Editing a nanobody against bacterial phosphoglycerate kinase

The target was a bacterial protein annotated as phosphoglycerate kinase, possibly a single domain of it. The binding site spanned strands, loops and a helix, mixing hydrophobic side chains with many acidic ones.

The target sequence was: MGLDMYAMISDESFEREVDFKPGQDMGELHYWRKHPNLHGWMKTLYFEKGGEQQDFNCTPVTLTEADLARLEADIKAGNLPPTEGFFFGASDGSESEDDLAFIAKAREAIADGDTVFYYAWW

The binder, a nanobody of 125 residues, began as: QVQLQESGGGLVQAGGSLRLSCTTSGFKGKPYQLSWFRQAPGEEREFVGAIGYYVDYLDYADSVKGRFTISRDNAKNTFYLQMNSLKTEDTAVYYCAAKRGSLRFGRDPDEFDYWGQGTQVTVSS

Backbone model:
């Protein structure tokens, strides 16, 4: 039990950036477990994009190049929002290198024309 | 134009080792799965093993587990099949293949979009 976090890729186009239903042709791009401050950053983005699921559980948010540039800046500045949740664990600051590796992969996928989205469940 | 080119095939004695290379070019992005297949005369193309590009994924056919290792060198756009403890039944044409249109891992050759020309491996007793 606990926070499982995924970045996924798909070759589909979706009409919405949040709360869409991914198709069967999607692949895992990156995985985190119990990195709540990243999850909190994604939750803020989700609601900025008009997300309707108040618990931000089992629902996607698309990550664009502009979103990734924001995330990269926040990671480099140490500005991921402190975030708590039952069974979320704690972000301890050691995650930055892995987070930047994710961003590089996501940019590569977007340049190839794929959609990248974040999805988590707990 | 996507191209895959195998190299490193040849004749080797049973118990020996051989390393195959597959150089990829022409991808706009990156393939989701890279795989090795083989085909002996009169037989269907058989899955040998696979490696993921974006995630740490490795899969091997039961017949080669513990003897064959797949690796990649992203700087050279090349992935490898290291074959150890070779047996005469490993004799086949070996193909590298890439999956780009389907974003799932799998073993079914019909799901692979791009194929190399093949390289012969012959294991003598």
């Amino acid at each position: 039990m606990g926070l499982d976090m995924y970045a996924m890729i798909s070759d589909e186009s979706f009409e919405r950036e949040v709360d869409f239903k991914p198709g069967q042709d999607m692949g895992e791009l990156h995985y985190w477990r119990k990195h709540p401050n990243l999850h909190g950053w994604m939750k803020t983005l989700y609601f900025e994009k008009g997300g309707e699921q108040q618990d931000f559980n089992c629902t996607p948010v698309t990550l664009t190049e502009a979103d990734l540039a924001r995330l990269e800046a926040d990671i480099k500045a140490g500005n991921l929002p402190p975030t708590e949740g039952f069974f979320f664990g704690a972000s301890d600051g050691s995650e930055s290198e892995d987070d930047l590796a994710f961003i590089a992969k996501a940019r590569e996928a977007i340049a190839d024309g794929d959609t990248v989205f974040y999805y988590a469940w707990w | 134009q996507v191209q895959l080119q195998e190299s490193g095939g040849g004749l080797v004695q049973a118990g020996g080792s051989l390393r195959l290379s597959c150089t990829t070019s022409g991808f706009k992005g990156k393939p989701y799965q890279l795989s090795w297949f083989r085909q002996a005369p009169g037989e269907e193309r058989e899955f040998v093993g696979a490696i993921g590009y974006y995630v740490d994924y490795l899969d091997y056919a039961d017949s080669v587990k513990g003897r064959f290792t797949i690796s990649r060198d992203n700087a050279k756009n090349t992935f490898y099949l290291q074959m150890n403890s070779l047996k005469t039944e490993d004799t086949a044409v070996y193909y590298c293949a890439a999956k780009r249109g389907s974003l799932r891992f799998g073993r079914d050759p019909d799901e692979f979009d791009y194929w190399g020309q093949g390289t012969q491996v012959t294991v003598s007793s």

All structures and outcomes here are a model's predictions, plausible but never checked by measurement. Numbering runs sequentially along each chain and follows no antibody scheme. Each step edited the binding loops (CDR1, CDR2 and CDR3) of the parent sequence, the best design up to that point.

The first step put phenylalanine in place of Tyr32 in CDR1 and glutamate in place of Tyr54 in CDR2. Tyr32 had rested on target Gly27 and hydrogen-bonded to the Glu28 backbone, while Tyr54 had lain against target Ile9, Leu29 and Lys105, with a backbone hydrogen bond to that lysine. The variant was predicted to bind worse and could not be placed reliably. Phenylalanine lacks tyrosine's hydroxyl and glutamate brings charge to a largely nonpolar patch, so either could have hurt.

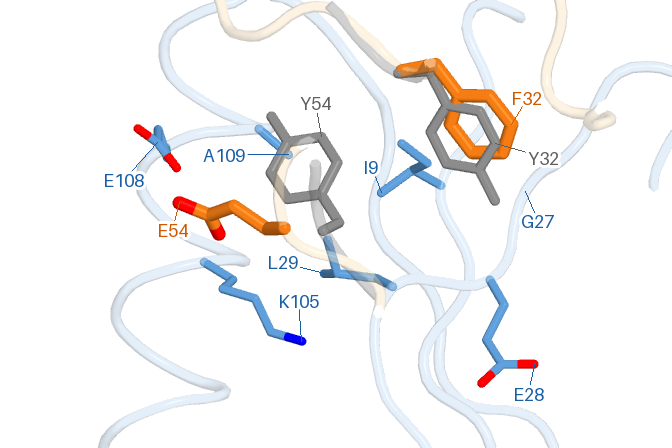
Phenylalanine in place of Tyr32 and glutamate in place of Tyr54 are shown with old side chains gray, new ones orange, and target residues including Ile9, Glu28 and Lys105 blue. Dashes in these pictures mark polar contacts in a single prediction; only those that persist from model to model count as bonds in the text.

Next came tyrosine in place of both Val55 in CDR2 and Arg100 in CDR3. The valine had touched target Glu28 and Leu29, and the arginine had formed a salt bridge with target Asp114. This pair was predicted to bind worse. No dependable arrangement emerged, but lost charge pairing or added bulk at position 55 may have been responsible.

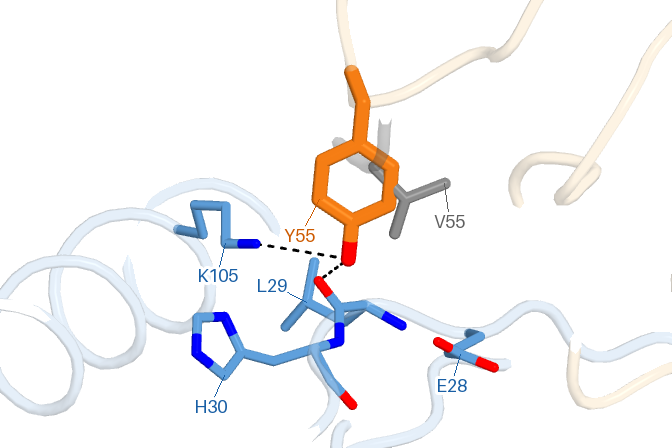
Tyrosine in place of Val55 appears beside target Glu28, Leu29 and His30.

The third step placed arginine at both Tyr53 and Tyr54. Tyr53 had leaned on and hydrogen-bonded to Glu108 in the target helix, while Tyr54 had covered target Ile9, Leu29 and Lys105. Predicted binding was worse, and the geometry was uncertain. Even on an acidic target, flexible charged chains were perhaps poor substitutes for aromatic rings.

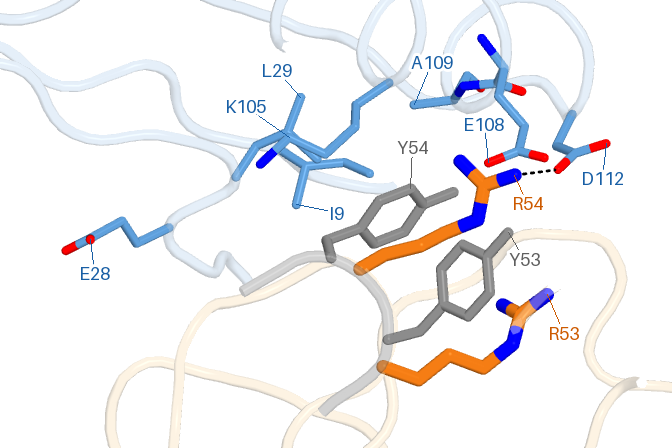
Arginines in place of Tyr53 and Tyr54 are drawn with target Ile9, Lys105 and Glu108.

Methionine in place of Tyr54 and histidine in place of Val55 then altered two neighbours that had shared target Leu29. The design was predicted to bind worse, with no trustworthy contacts to inspect. Methionine may have missed the ring's flat surface, or histidine may have fitted badly.

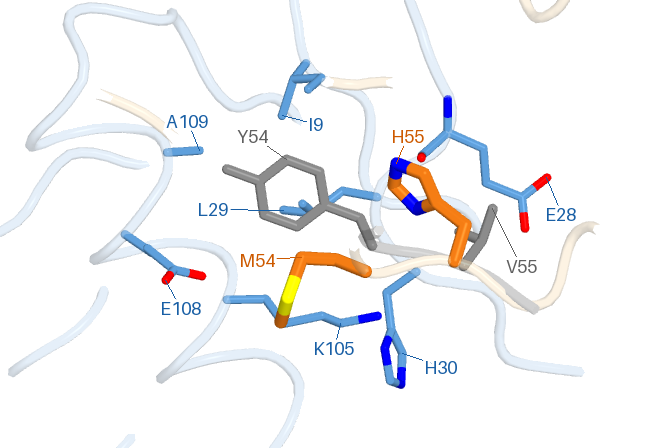
Methionine in place of Tyr54 and histidine in place of Val55 appear near target Glu28, Leu29 and Lys105.

The fifth step put arginine in place of Lys30, which had lain against target Glu108, and phenylalanine in place of Tyr54, on the target's Ile9 and Leu29 patch. It was predicted to bind worse. Both edits were conservative, and without a reliable complex the loss went unexplained.

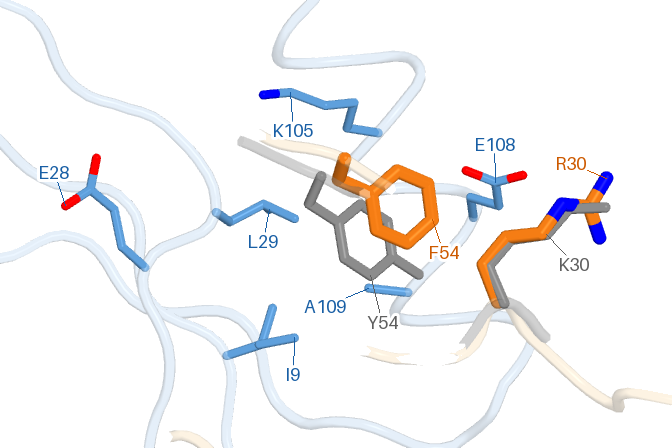
Arginine in place of Lys30 and phenylalanine in place of Tyr54 are shown with target Leu29, Lys105 and Glu108.

Isoleucine in place of Tyr32 followed, with lysine in place of Arg104. Tyr32 had bonded to the target's Glu28 backbone, and Arg104 had bonded to the target's Gln24 backbone and paired with Asp25. The model predicted worse binding and settled on no clear placement. Isoleucine's side chain cannot hydrogen-bond and lysine offers fewer bonding directions than arginine, so polar contacts may have suffered.

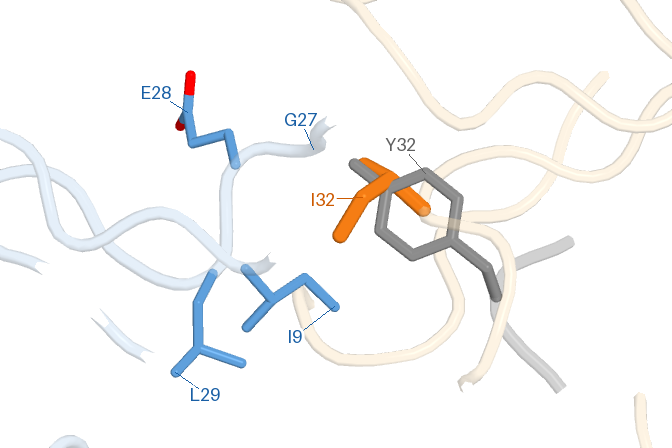
Isoleucine in place of Tyr32 is drawn near target Ile9, Gly27 and Glu28.

With the starting design still the parent sequence, the seventh step put asparagine in place of Arg100 and phenylalanine in place of Leu103. Arg100 had paired with target Asp114, and Leu103 had touched target Ile9, Ser10 and Met26. The variant was predicted to bind far better, and both edits were carried forward. Asn100 made no lasting contact, whereas Phe103 kept leucine's partners and added target Asp11, Asp25 and Gly27. The ring's broader coverage was a plausible reason, although neither edit was tested alone.

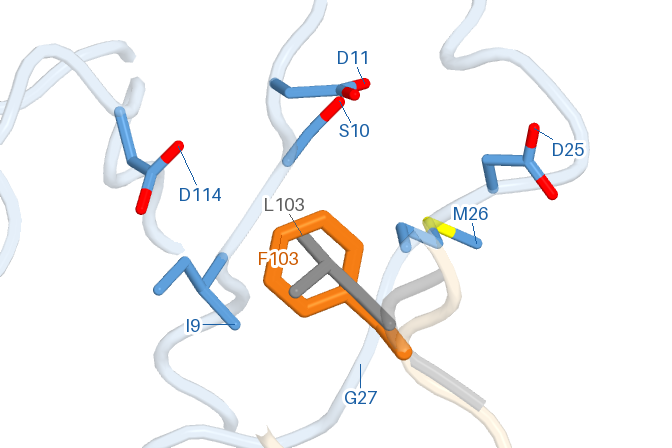
Phenylalanine in place of Leu103 appears among target Ile9, Ser10, Asp25 and Met26.

The eighth step put glutamine in place of Tyr32, the partner of target Gly27 and Glu28, and leucine in place of Gly101, which had only grazed target Asp11 and Asp25. It was predicted to bind far worse than the new parent sequence. No reliable structure showed why, though leucine might have crowded CDR3 as that loop then lay.

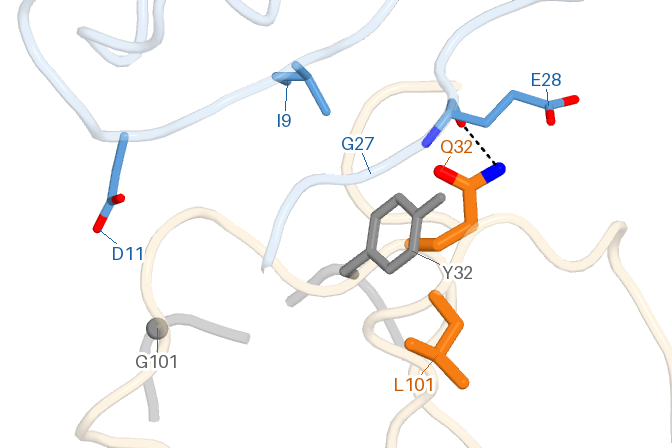
Glutamine in place of Tyr32 and leucine in place of Gly101 are shown with target Ile9, Asp11 and Glu28.

Arginine in place of Tyr32 and valine in place of Phe103 came next. Both rings had touched target Gly27, with Phe103 also spreading over Ile9 and Met26. Far worse binding was predicted, and the position of the binder was unresolved. Valine was probably too small to cover that surface, and arginine may have added to the loss.

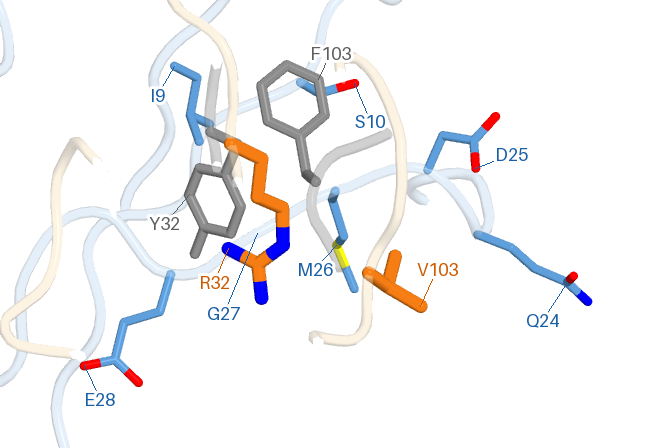
Arginine in place of Tyr32 and valine in place of Phe103 appear near target Ile9, Met26 and Gly27.

The tenth step put aspartate in place of Val55, beside target Glu28 and Leu29, and histidine in place of Gly101, near target Asp11 and Asp25. This design was predicted to bind far worse and lacked a convincing fit. Repulsion between the new aspartate and target Glu28 was one possible cause.

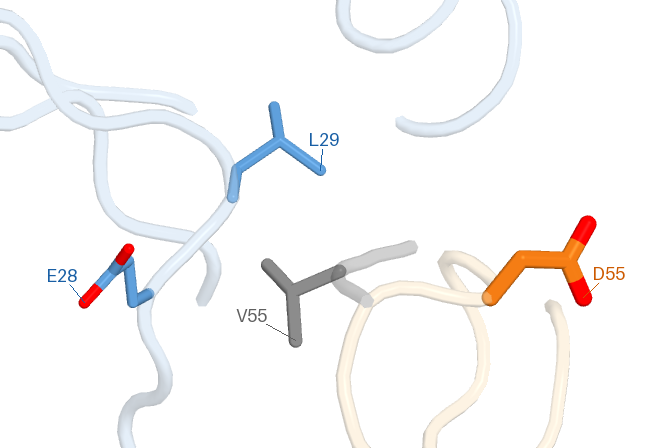
Aspartate in place of Val55 is drawn with target Glu28 and Leu29.

Then came arginine in place of Asn100, which had no steady partner, and leucine in place of Gly101, which had brushed target Asp11 and Asp25. The result was predicted to bind better and became the parent sequence. Arg100 regained its salt bridge to target Asp114, and Leu101 settled against target Ile9, Asp11, Asp25 and Met26.

The binder also shifted. Its Ser102 gained a backbone-to-backbone hydrogen bond with target Glu28, and its Lys28 reached target Gly113. Tyr32 lost target Gly27 and its bond to Glu28, while Val55 lost target Leu29. Leucine apparently took over much of the surface that Phe103 had covered. Since the same leucine had appeared in the eighth step, its value probably depended on the accompanying residues.

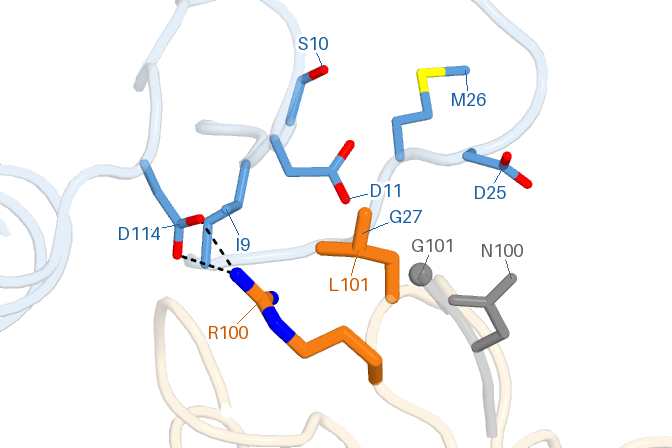
Arginine in place of Asn100 and leucine in place of Gly101 are shown with target Ile9, Met26 and Asp114.

The twelfth step put tryptophan in place of Arg100, the partner of target Asp114, and proline in place of Phe103, by then only lightly touching target Met26, Gly27 and Glu28. It was predicted to bind far worse, with no secure placement. Tryptophan cannot form the salt bridge, and proline may have distorted the loop.

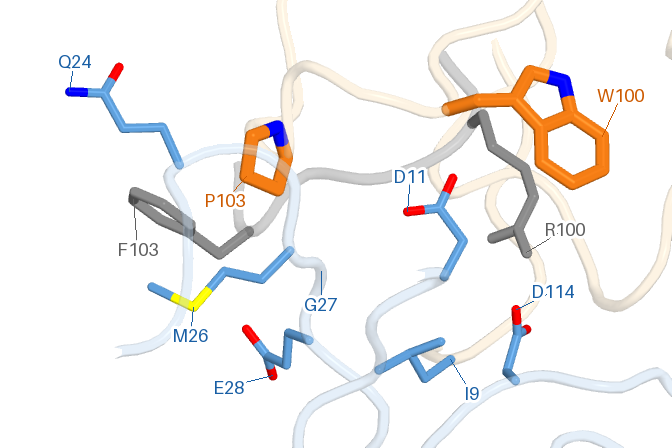
Tryptophan in place of Arg100 and proline in place of Phe103 appear with target Met26, Glu28 and Asp114.

Phenylalanine in place of Tyr54 was next combined with isoleucine in place of Phe103. Tyr54 had still lain on target Ile9, Leu29 and Lys105, while Phe103 had skimmed target Met26 through Glu28. The pair was predicted to bind far worse. Yet Phe54 kept the same contacts, and Ile103 grazed the same stretch plus target Met8, so the contacts did not explain the drop.

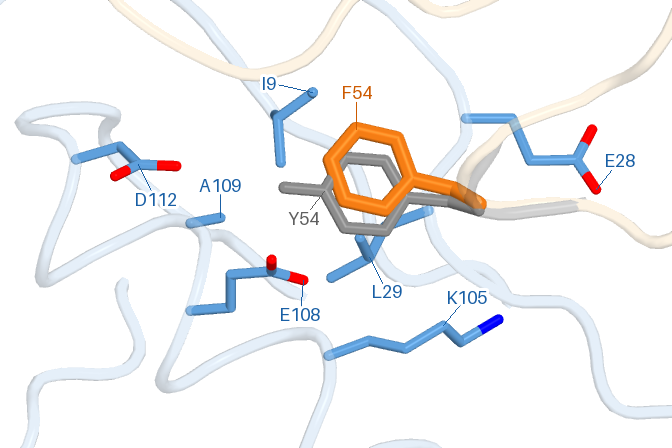
Phenylalanine in place of Tyr54 is drawn among target Ile9, Leu29 and Lys105.

The fourteenth step put glutamine in place of Tyr32 and isoleucine in place of Val55, both of which had rested on target Glu28. Better binding was predicted, and both edits were kept. Gln32 touched target Ile9 and Gly27 and restored the hydrogen bond to the Glu28 backbone. Ile55 stayed on target Glu28, and binder Lys28 left target Gly113. Glutamine, also tried in the eighth step, may have suited the shifted interface, but its share could not be separated from isoleucine's.

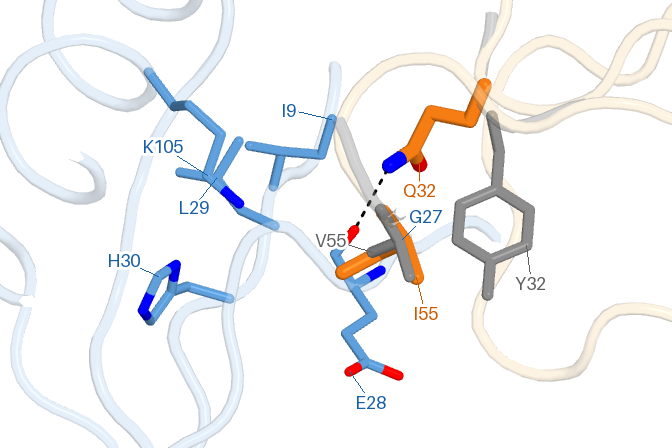
Glutamine in place of Tyr32 and isoleucine in place of Val55 appear near target Ile9, Gly27 and Glu28.

The fifteenth step put glutamate in place of Tyr54, on target Ile9, Leu29 and Lys105, and phenylalanine in place of Arg100, opposite target Asp114. The variant was predicted to bind far worse and gave no reliable complex. It probably lost both aromatic packing and the salt bridge.

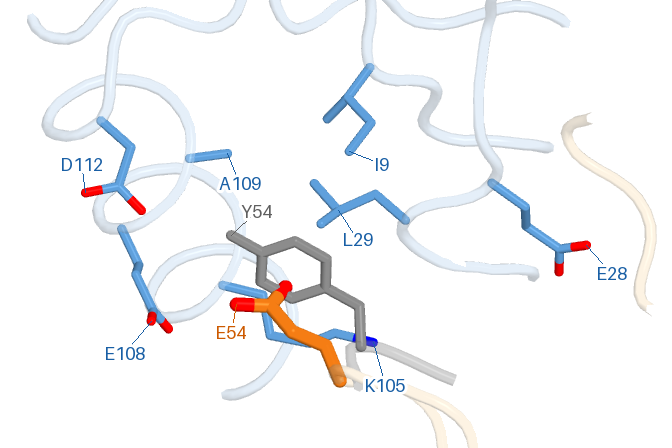
Glutamate in place of Tyr54 is shown with target Ile9, Leu29, Lys105 and Glu108.

The best design came from the fourteenth step. It differed from the start by Gln32, Ile55, Leu101 and Phe103, had a confidently modelled interface, and was predicted to bind far better.

Its sequence was: QVQLQESGGGLVQAGGSLRLSCTTSGFKGKPQQLSWFRQAPGEEREFVGAIGYYIDYLDYADSVKGRFTISRDNAKNTFYLQMNSLKTEDTAVYYCAAKRLSFRFGRDPDEFDYWGQGTQVTVSS

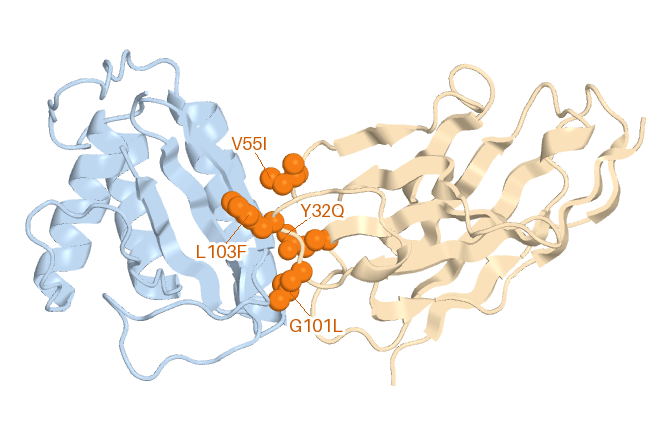
The whole final complex shows the target in pale blue and the binder in pale orange, with side chains that differ from the start as orange spheres.

The predictions favored a binder with hydrophobic side chains on the target's strands and adjoining loop: Tyr54 against target Ile9 and Leu29 as well as helical Lys105, Leu101 against Ile9, Asp25 and Met26, Ile55 against Glu28, and Phe103, which ended against Tyr6, Met8 and Glu28. Around these, binder Gln32 and Ser102 hydrogen-bonded to the target's Glu28 backbone, and Tyr53 to target Glu108. Positive charges met acidic partners, with binder Lys30 at target Glu108 and Asp112, and Arg100 at target Asp114, although one improved design had managed without that arginine.

The predictions disfavored variants that replaced Tyr54, put acidic residues in CDR2, or exchanged Phe103 for a smaller nonaromatic residue. Because edits always came in pairs, these preferences remained inferences, and they depended on context: Gln32 and Leu101 fared badly together in one parent sequence, yet both belonged to the best design.